# Substitutions in a minibinder against an actinomycete chorismate mutase

The surface covered on this Actinomycetes chorismate mutase was mostly helical, with loops alongside. It was rich in arginine, interspersed with methionine, leucine, glutamate and histidine. The binder was an 88-residue minibinder.

Target sequence: MSHQATTEAAPTVSNPPLPDLTALRHEIDHLDAEILRLVQRRTAVSQAIGRARRAAGGPRVVHGREMAVLERYRSLGPEGRELAMLLLRLGRGRLGH

Starting binder: NKEEEILDYGSYEDFNFEKIELSDFIYVLKKLIESKDLSKYNPNIYEYFLLFAELNVEELEEYGEEEFTEEELEYIRLLIEFKKKVSQ

Here is the predicted structure of the unmutated complex.
């Protein structure tokens, strides 16, 4: 059953593979929305971990985990370090006040 | 030992920072502060200590010293001292 229409909508096989600017802009908008959502979720999870750790009497300063985060972003170069620092600051929070 | 692994940071692909205790970081930081030649250490490790100085000073200013243990306060003081040494 080859119902998925073997006919492509456009005879673009011979066309130059130029990017469709409008489509690329829509993809960037989507990527930005997903990045924001993920950062917000990461922030919430990180703050919840910090609250649980403090409630259990654990230390406020736990740098081994944070070094692992910095190391994870090192592959993006200097901007990756800046991004990781922003994520760590967000995750530490200011107690929401 | 853990101290050497911290100081050789970047030389071990599988190094697990999550298993390092605060006392190990304090020991390493004291050695870095006392060192006469920081160029023999991986610069990534002292860059991370400088970044942690920023983060922990911000948190200390927000919450005050009474929210930290004595060990944590010692660590933060050492981070500040190291930052001063490096910025000379």
């Amino acid at each position: 059953m080859s119902h998925q229409a073997t006919t492509e909508a456009a005879p673009t096989v011979s066309n130059p593979p130029l990017p469709d600017l409008t489509a690329l802009r829509h993809e960037i908008d989507h990527l930005d929305a997903e990045i924001l959502r993920l950062v917000q979720r990461r922030t919430a999870v990180s703050q919840a971990i910090g609250r649980a750790r403090r409630a259990a009497g654990g230390p406020r300063v736990v740098h081994g985990r944070e070094m692992a985060v910095l190391e994870r972003y090192r592959s993006l170069g200097p901007e990756g370090r800046e991004l990781a620092m922003l994520l760590l600051r967000l995750g530490r929070g200011r107690l929401g006040h | 030992n853990k101290e050497e692994e911290i100081l050789d940071y970047g030389s071990y692909e599988d190094f697990n920072f999550e298993k390092i205790e605060l006392s190990d970081f304090i020991y390493v930081l004291k050695k870095l502060i006392e060192s006469k030649d920081l160029s023999k250490y991986n610069p990534n490790i002292y860059e991370y200590f400088l970044l942690f100085a920023e983060l922990n000073v911000e948190e200390l200013e927000e919450y005050g010293e009474e929210e930290f243990t004595e060990e944590e306060l010692e660590y933060i003081r050492l981070l500040i001292e190291f930052k001063k040494k490096v910025s000379q």

All structures and outcomes here were computed, and none was confirmed by experiment. Each mutant was built on and compared with the parent sequence, meaning the best design up to that point. Substitutions always refer to the binder.

## Tyr9→Phe + Leu51→Phe

Judged against the parent sequence, this pair left predicted binding about the same. Phe9 still lay against target Glu71 but lacked the hydroxyl for a hydrogen bond. In helix 3, Phe51 kept target Met85 and traded Leu70 for Leu88, while binder Leu55 lost Met85 and Leu88, suggesting that packing was merely redistributed.

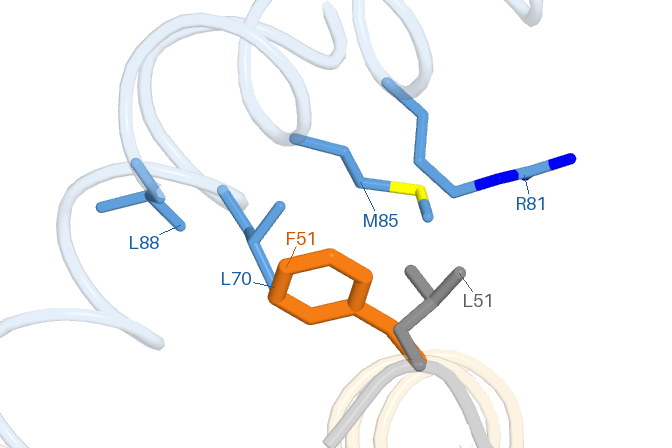
Leu51→Phe, with the old side chain gray, the new one orange, and target Leu70, Met85 and Leu88 blue. Only one of the repeated predictions is pictured each time, with dashes for its possible hydrogen bonds; only those that persist from model to model count as bonds in the text.

## Glu18→Lys + Phe25→Tyr

These substitutions probably made little difference to modelled binding. Reversing the charge at loop position 18 removed a salt bridge to target Arg65, hinting that the bridge was dispensable. In helix 2, Tyr25 retained target His63 and Met67 but lost Gly64.

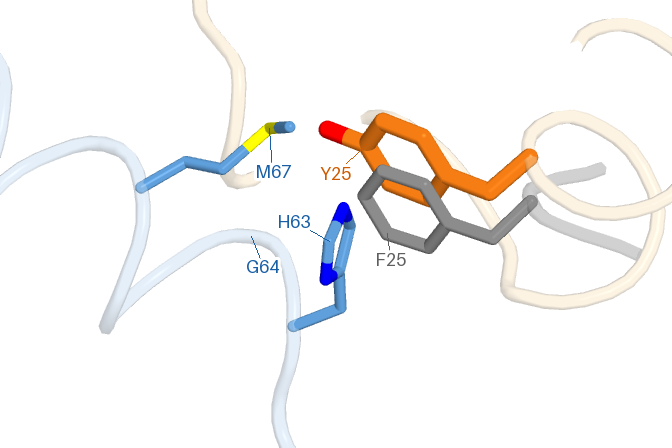
Phe25→Tyr beside target His63, Gly64 and Met67.

## Phe17→Tyr + Glu47→Ser

This mutant was predicted to be roughly on par with the parent sequence. Loop residue Tyr17 covered target Gly64 and Met67 as phenylalanine had. Ser47 replaced a salt bridge to target Arg81 with a hydrogen bond. The starting design remained the parent sequence.

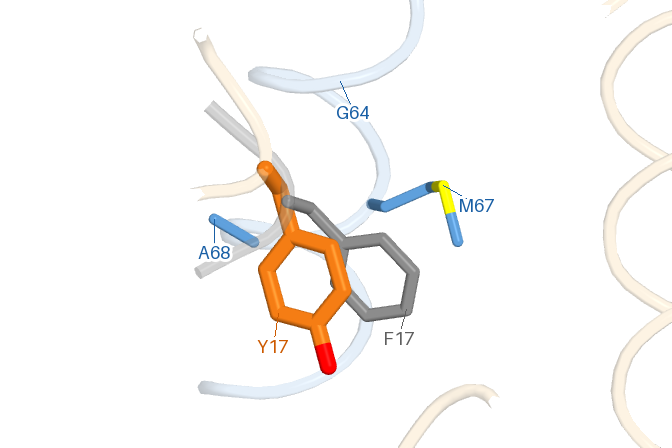
Phe17→Tyr near target Gly64, Met67 and Ala68.

## Phe17→Glu + Phe52→Leu

With these substitutions, the complex was expected to form more readily. Glu17 left target Met67 and formed a salt bridge with Arg65. In helix 3, the smaller Leu52 kept target Glu66 and Leu70 while releasing His63 and Met67. Either the new charge pair or an easier fit at 52 could have helped, and both substitutions were carried forward.

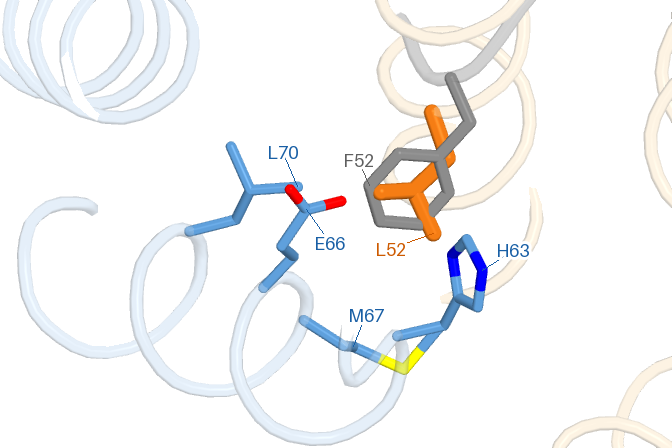
Phe52→Leu among target His63, Glu66, Met67 and Leu70.

## Phe49→Ser + Asn56→Gln

Per the model, this helix 3 pair probably lowered affinity. Phe49 had rested on target Met67, which serine scarcely reached, whereas Gln56 preserved the hydrogen bond to target Arg92. Lost hydrophobic cover seemed the likelier cause, though it was not isolated.

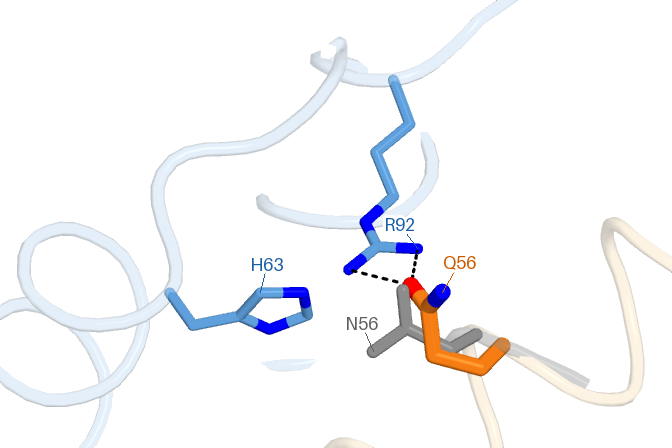
Asn56→Gln with target His63 and Arg92.

## Leu22→Lys + Tyr48→Phe

Compared with the parent sequence, this mutant showed greatly diminished predicted binding. Leu22 had touched target His63, while Tyr48 had lain across target Met67, Leu70 and Glu71, hydrogen bonding to the last. The mutant could not be placed reliably, so the missing hydroxyl and the added charge were only suspects.

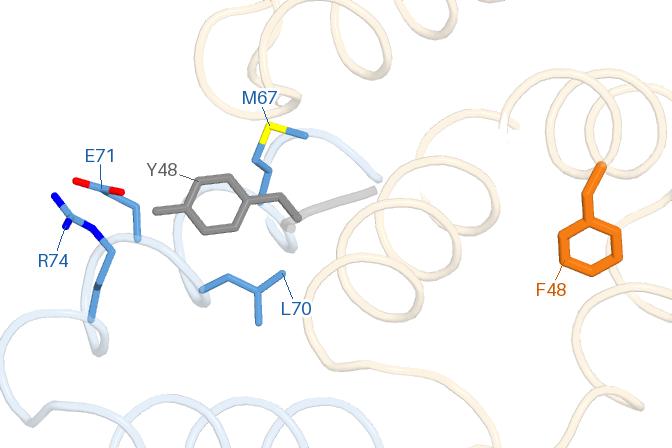
Tyr48→Phe, overlaid on the earlier design's pose, with target Met67, Leu70, Glu71 and Arg74.

## Leu52→His + Glu62→Tyr

These changes probably impaired binding in the model. His52 hydrogen bonded to target Glu66 and touched His63 but gave up Leu70, and binder Tyr48 lost target Glu71. Tyr62 dropped the contact with target Leu95. A polar ring may have suited the Leu70 patch less well than leucine or phenylalanine did.

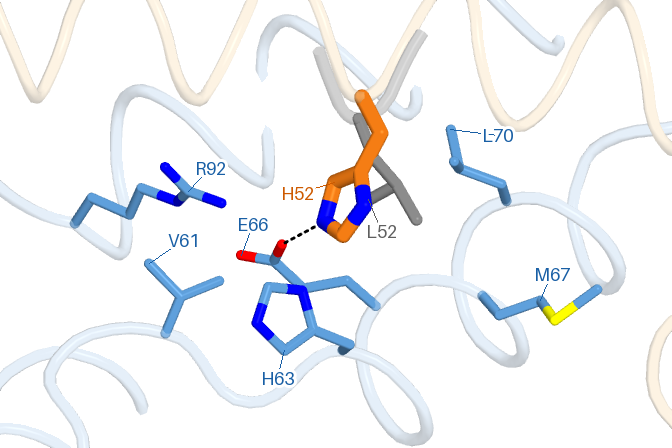
Leu52→His amid target His63, Glu66 and Leu70.

## Leu55→Val + Glu59→Gln

The prediction here was for a poorer binder than the parent sequence. Val55 kept target Met85 but exchanged Leu88 and Arg89 for Val62 and Arg92. Neutral Gln59 still contacted target Arg60 and Arg92, without the salt bridges. Valine's shorter reach and lower helix propensity may have mattered here in helix 3.

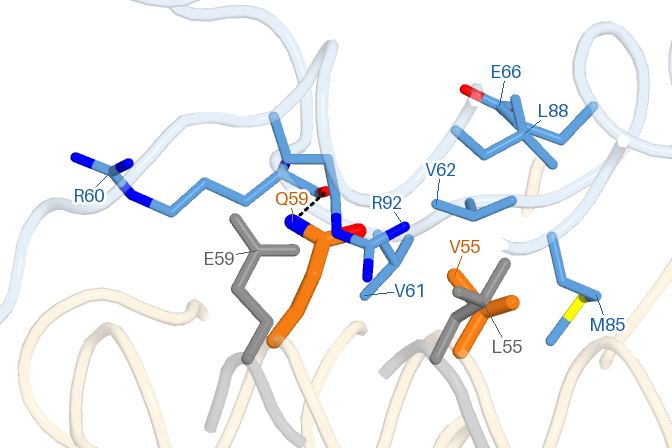
Leu55→Val + Glu59→Gln with target Arg60, Val62, Met85, Leu88 and Arg92.

## Glu58→Trp + Glu59→Ser

After these changes, the modelled complex was expected to form about as readily as before. Trp58 leaned on target Arg89 in place of a salt bridge, and Ser59 replaced the bridges to target Arg60 and Arg92 with a hydrogen bond to Arg92. These arginines apparently accepted uncharged partners, but the parent sequence was retained.

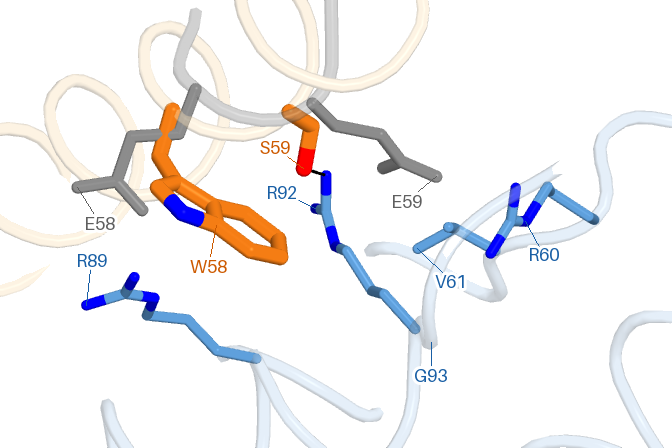
Glu58→Trp + Glu59→Ser near target Arg60, Arg89 and Arg92.

## Leu51→Pro + Leu55→His

According to the model, this pair probably lowered affinity sharply. Together the leucines had covered target Leu70, Arg81, Met85, Leu88 and Arg89. No dependable arrangement emerged for the mutant. Proline could have distorted helix 3, and histidine could have been too polar for the hydrophobic part of this patch.

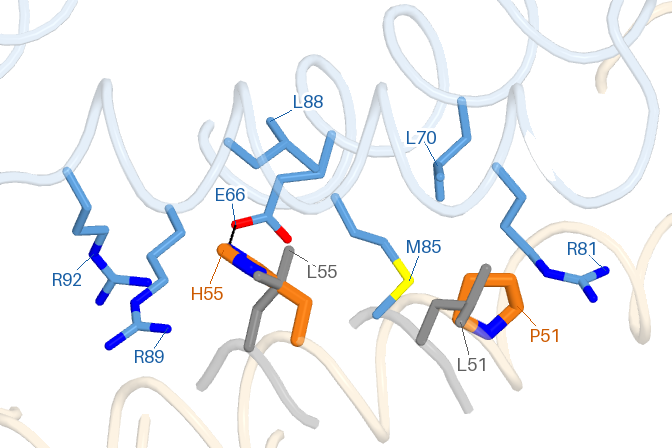
Leu51→Pro + Leu55→His with target Leu70, Met85, Leu88 and Arg89.

## Glu17→Phe + Glu59→Phe

Against the parent sequence, these substitutions conferred greatly improved predicted binding. The restored Phe17 gave up the bridge to target Arg65 and spread over Gly64, Met67, Ala68 and Glu71. Phe59 lay against target Arg60 and Arg92 without the former salt bridges. Arginine's flat guanidinium group and aliphatic stem can both suit an aromatic ring, which may have contributed. Both substitutions were carried forward.

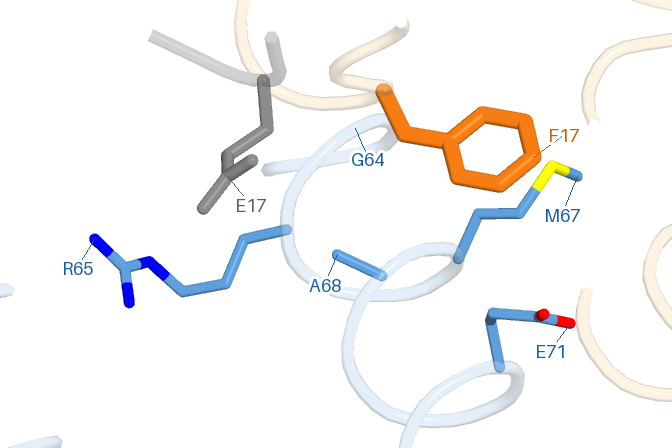
Glu17→Phe beside target Gly64, Arg65, Met67, Ala68 and Glu71.

## Asn56→Ser + Phe59→Glu

This combination probably weakened computed binding. Asn56 had hydrogen bonded to target Glu66 in this parent sequence, whereas Ser56 only grazed target Arg92. Glu59 regained its salt bridge to Arg92. The result fitted a preference for phenylalanine at 59, although shortening residue 56 could also have explained it.

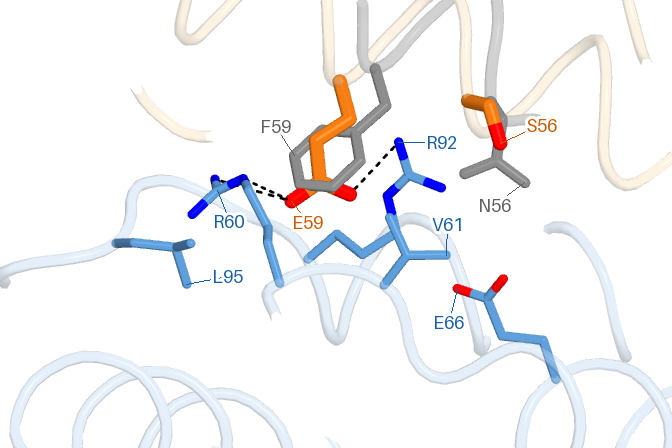
Asn56→Ser + Phe59→Glu with target Arg60, Glu66 and Arg92.

## Leu55→Trp + Glu58→Tyr

This mutant was likely a far poorer binder, by prediction. Leu55 had contacted target Glu66, Leu88 and Arg92, and Glu58 had paired with target Arg89. The new complex was too uncertain to interpret. Since an aromatic at 58 had been tolerated earlier, crowding by Trp55 seemed the more plausible cause.

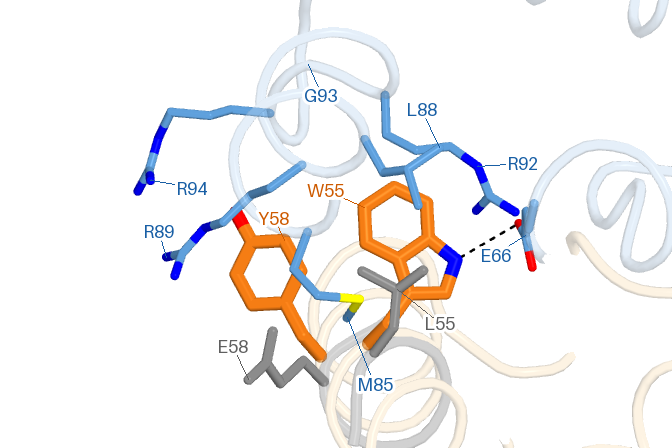
Leu55→Trp + Glu58→Tyr with target Glu66, Leu88, Arg89 and Arg92.

## Tyr9→Ala + Phe49→Trp

With this pair, the complex was predicted to form much less readily. Ala9 lost both the packing and the hydrogen bond to target Glu71. Trp49 stayed on target Met67 and hydrogen bonded to His63, which lost its bonds to the backbone of binder Ile20 and Leu22. Either the missing ring or the added bulk could have been responsible.

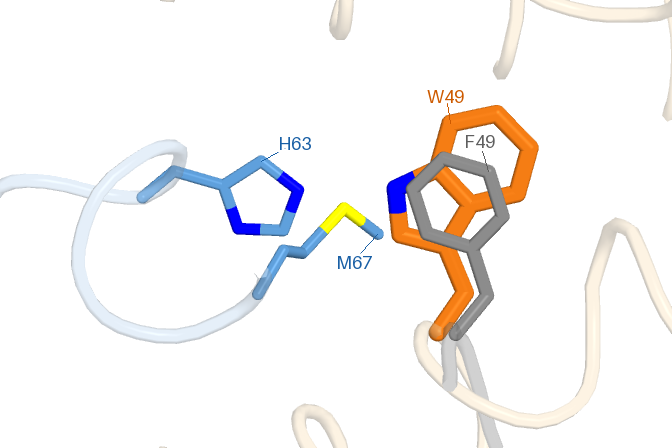
Phe49→Trp next to target His63 and Met67.

## Glu18→Ser + Tyr46→Gln

Per the model, these substitutions probably boosted affinity. Ser18 still touched target Arg65 but lost the salt bridge and the contact with Ala68. Position 46, in helix 3, had no consistent target contact before or after. Packing shifted elsewhere, with binder Phe59 reaching target Arg89, but the contacts did not clearly explain the gain. This mutant became the parent sequence.

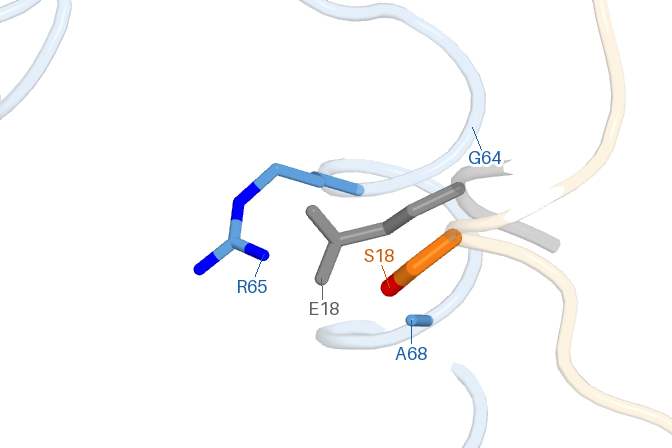
Glu18→Ser near target Gly64, Arg65 and Ala68.

## Asn56→Tyr + Phe59→Leu

These changes probably impaired modelled binding severely. Tyr56 swapped a hydrogen bond to target Arg92 for one to Glu66 and pressed against Val61 and His63. Leu59 kept target Arg92 but traded Arg89 for Leu95. Binder Leu51 and Leu55 lost target Leu70 and Leu88, respectively, suggesting that helix 3 sat less well.

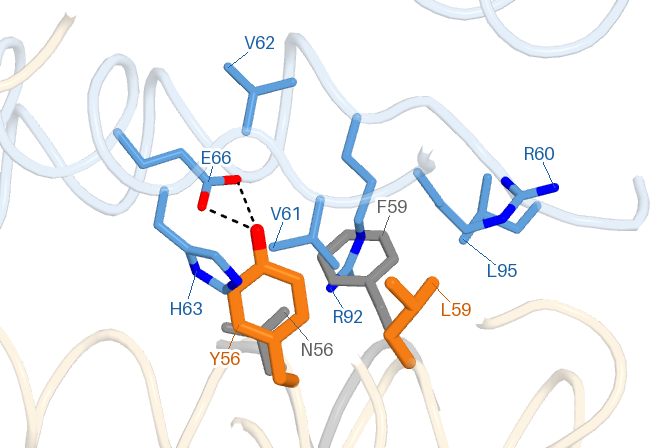
Asn56→Tyr + Phe59→Leu among target Val61, His63, Glu66, Arg92 and Leu95.

## Phe17→Val + Asn44→Trp

This mutant was predicted to bind far more weakly than the parent sequence. Val17 kept target Met67 and Ala68 but no longer reached Glu71. In helix 3, Trp44 still touched target Arg74 but lost asparagine's hydrogen bond. These modest contact changes only partly explained so large a drop.

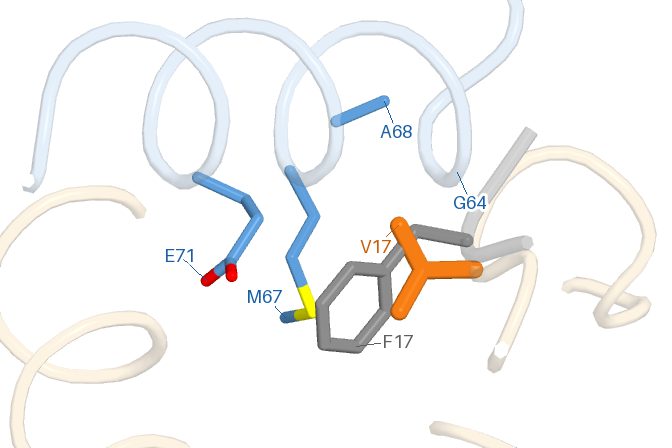
Phe17→Val beside target Met67, Ala68 and Glu71.

## What the target wanted from a binder

The best design overall carried Glu18→Ser + Tyr46→Gln + Phe52→Leu + Glu59→Phe. Its interface was confidently modelled, and its predicted binding was far better than that of the start.

Best sequence: NKEEEILDYGSYEDFNFSKIELSDFIYVLKKLIESKDLSKYNPNIQEYFLLLAELNVEFLEEYGEEEFTEEELEYIRLLIEFKKKVSQ

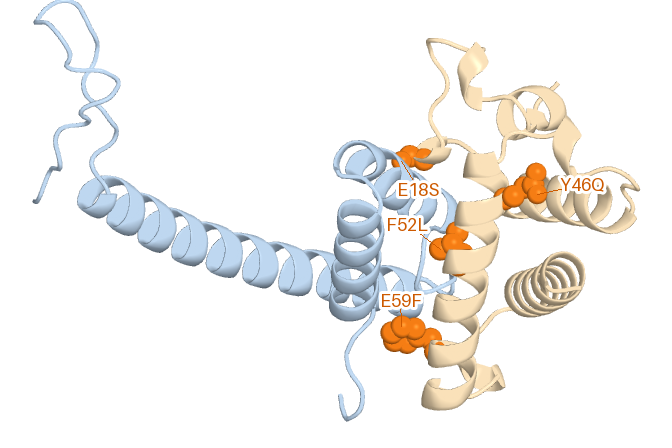
The whole final complex, with the target pale blue, the binder pale orange, and side chains differing from the start as orange spheres.

Because substitutions came in pairs, preferences at single positions remained inferences. The predictions favored a hydrophobic face on binder helix 3, with Tyr48 and Phe49 over target Met67, and leucines at 51, 52 and 55 across target Leu70, Met85 and Leu88. They also favored aromatic rings around this core, namely binder Phe17 on target Met67 and Ala68, and binder Phe59 against target Arg89 and Arg92.

The preferred design kept hydrogen bonds from binder Tyr9 and Tyr48 to target Glu71, from binder Asn44 to target Arg74, and from binder Asn56 to target Arg92. Despite the many arginines, salt bridges from binder positions 18, 47, 58 and 59 appeared replaceable.

On the binder side, the predictions argued against pairs that put proline at 51, polar residues at 49, 52 or 55, valine or tryptophan at 55, or anything tried in place of Asn56. They likewise disfavored pairs that removed the ring at 9 or the hydroxyl at 48.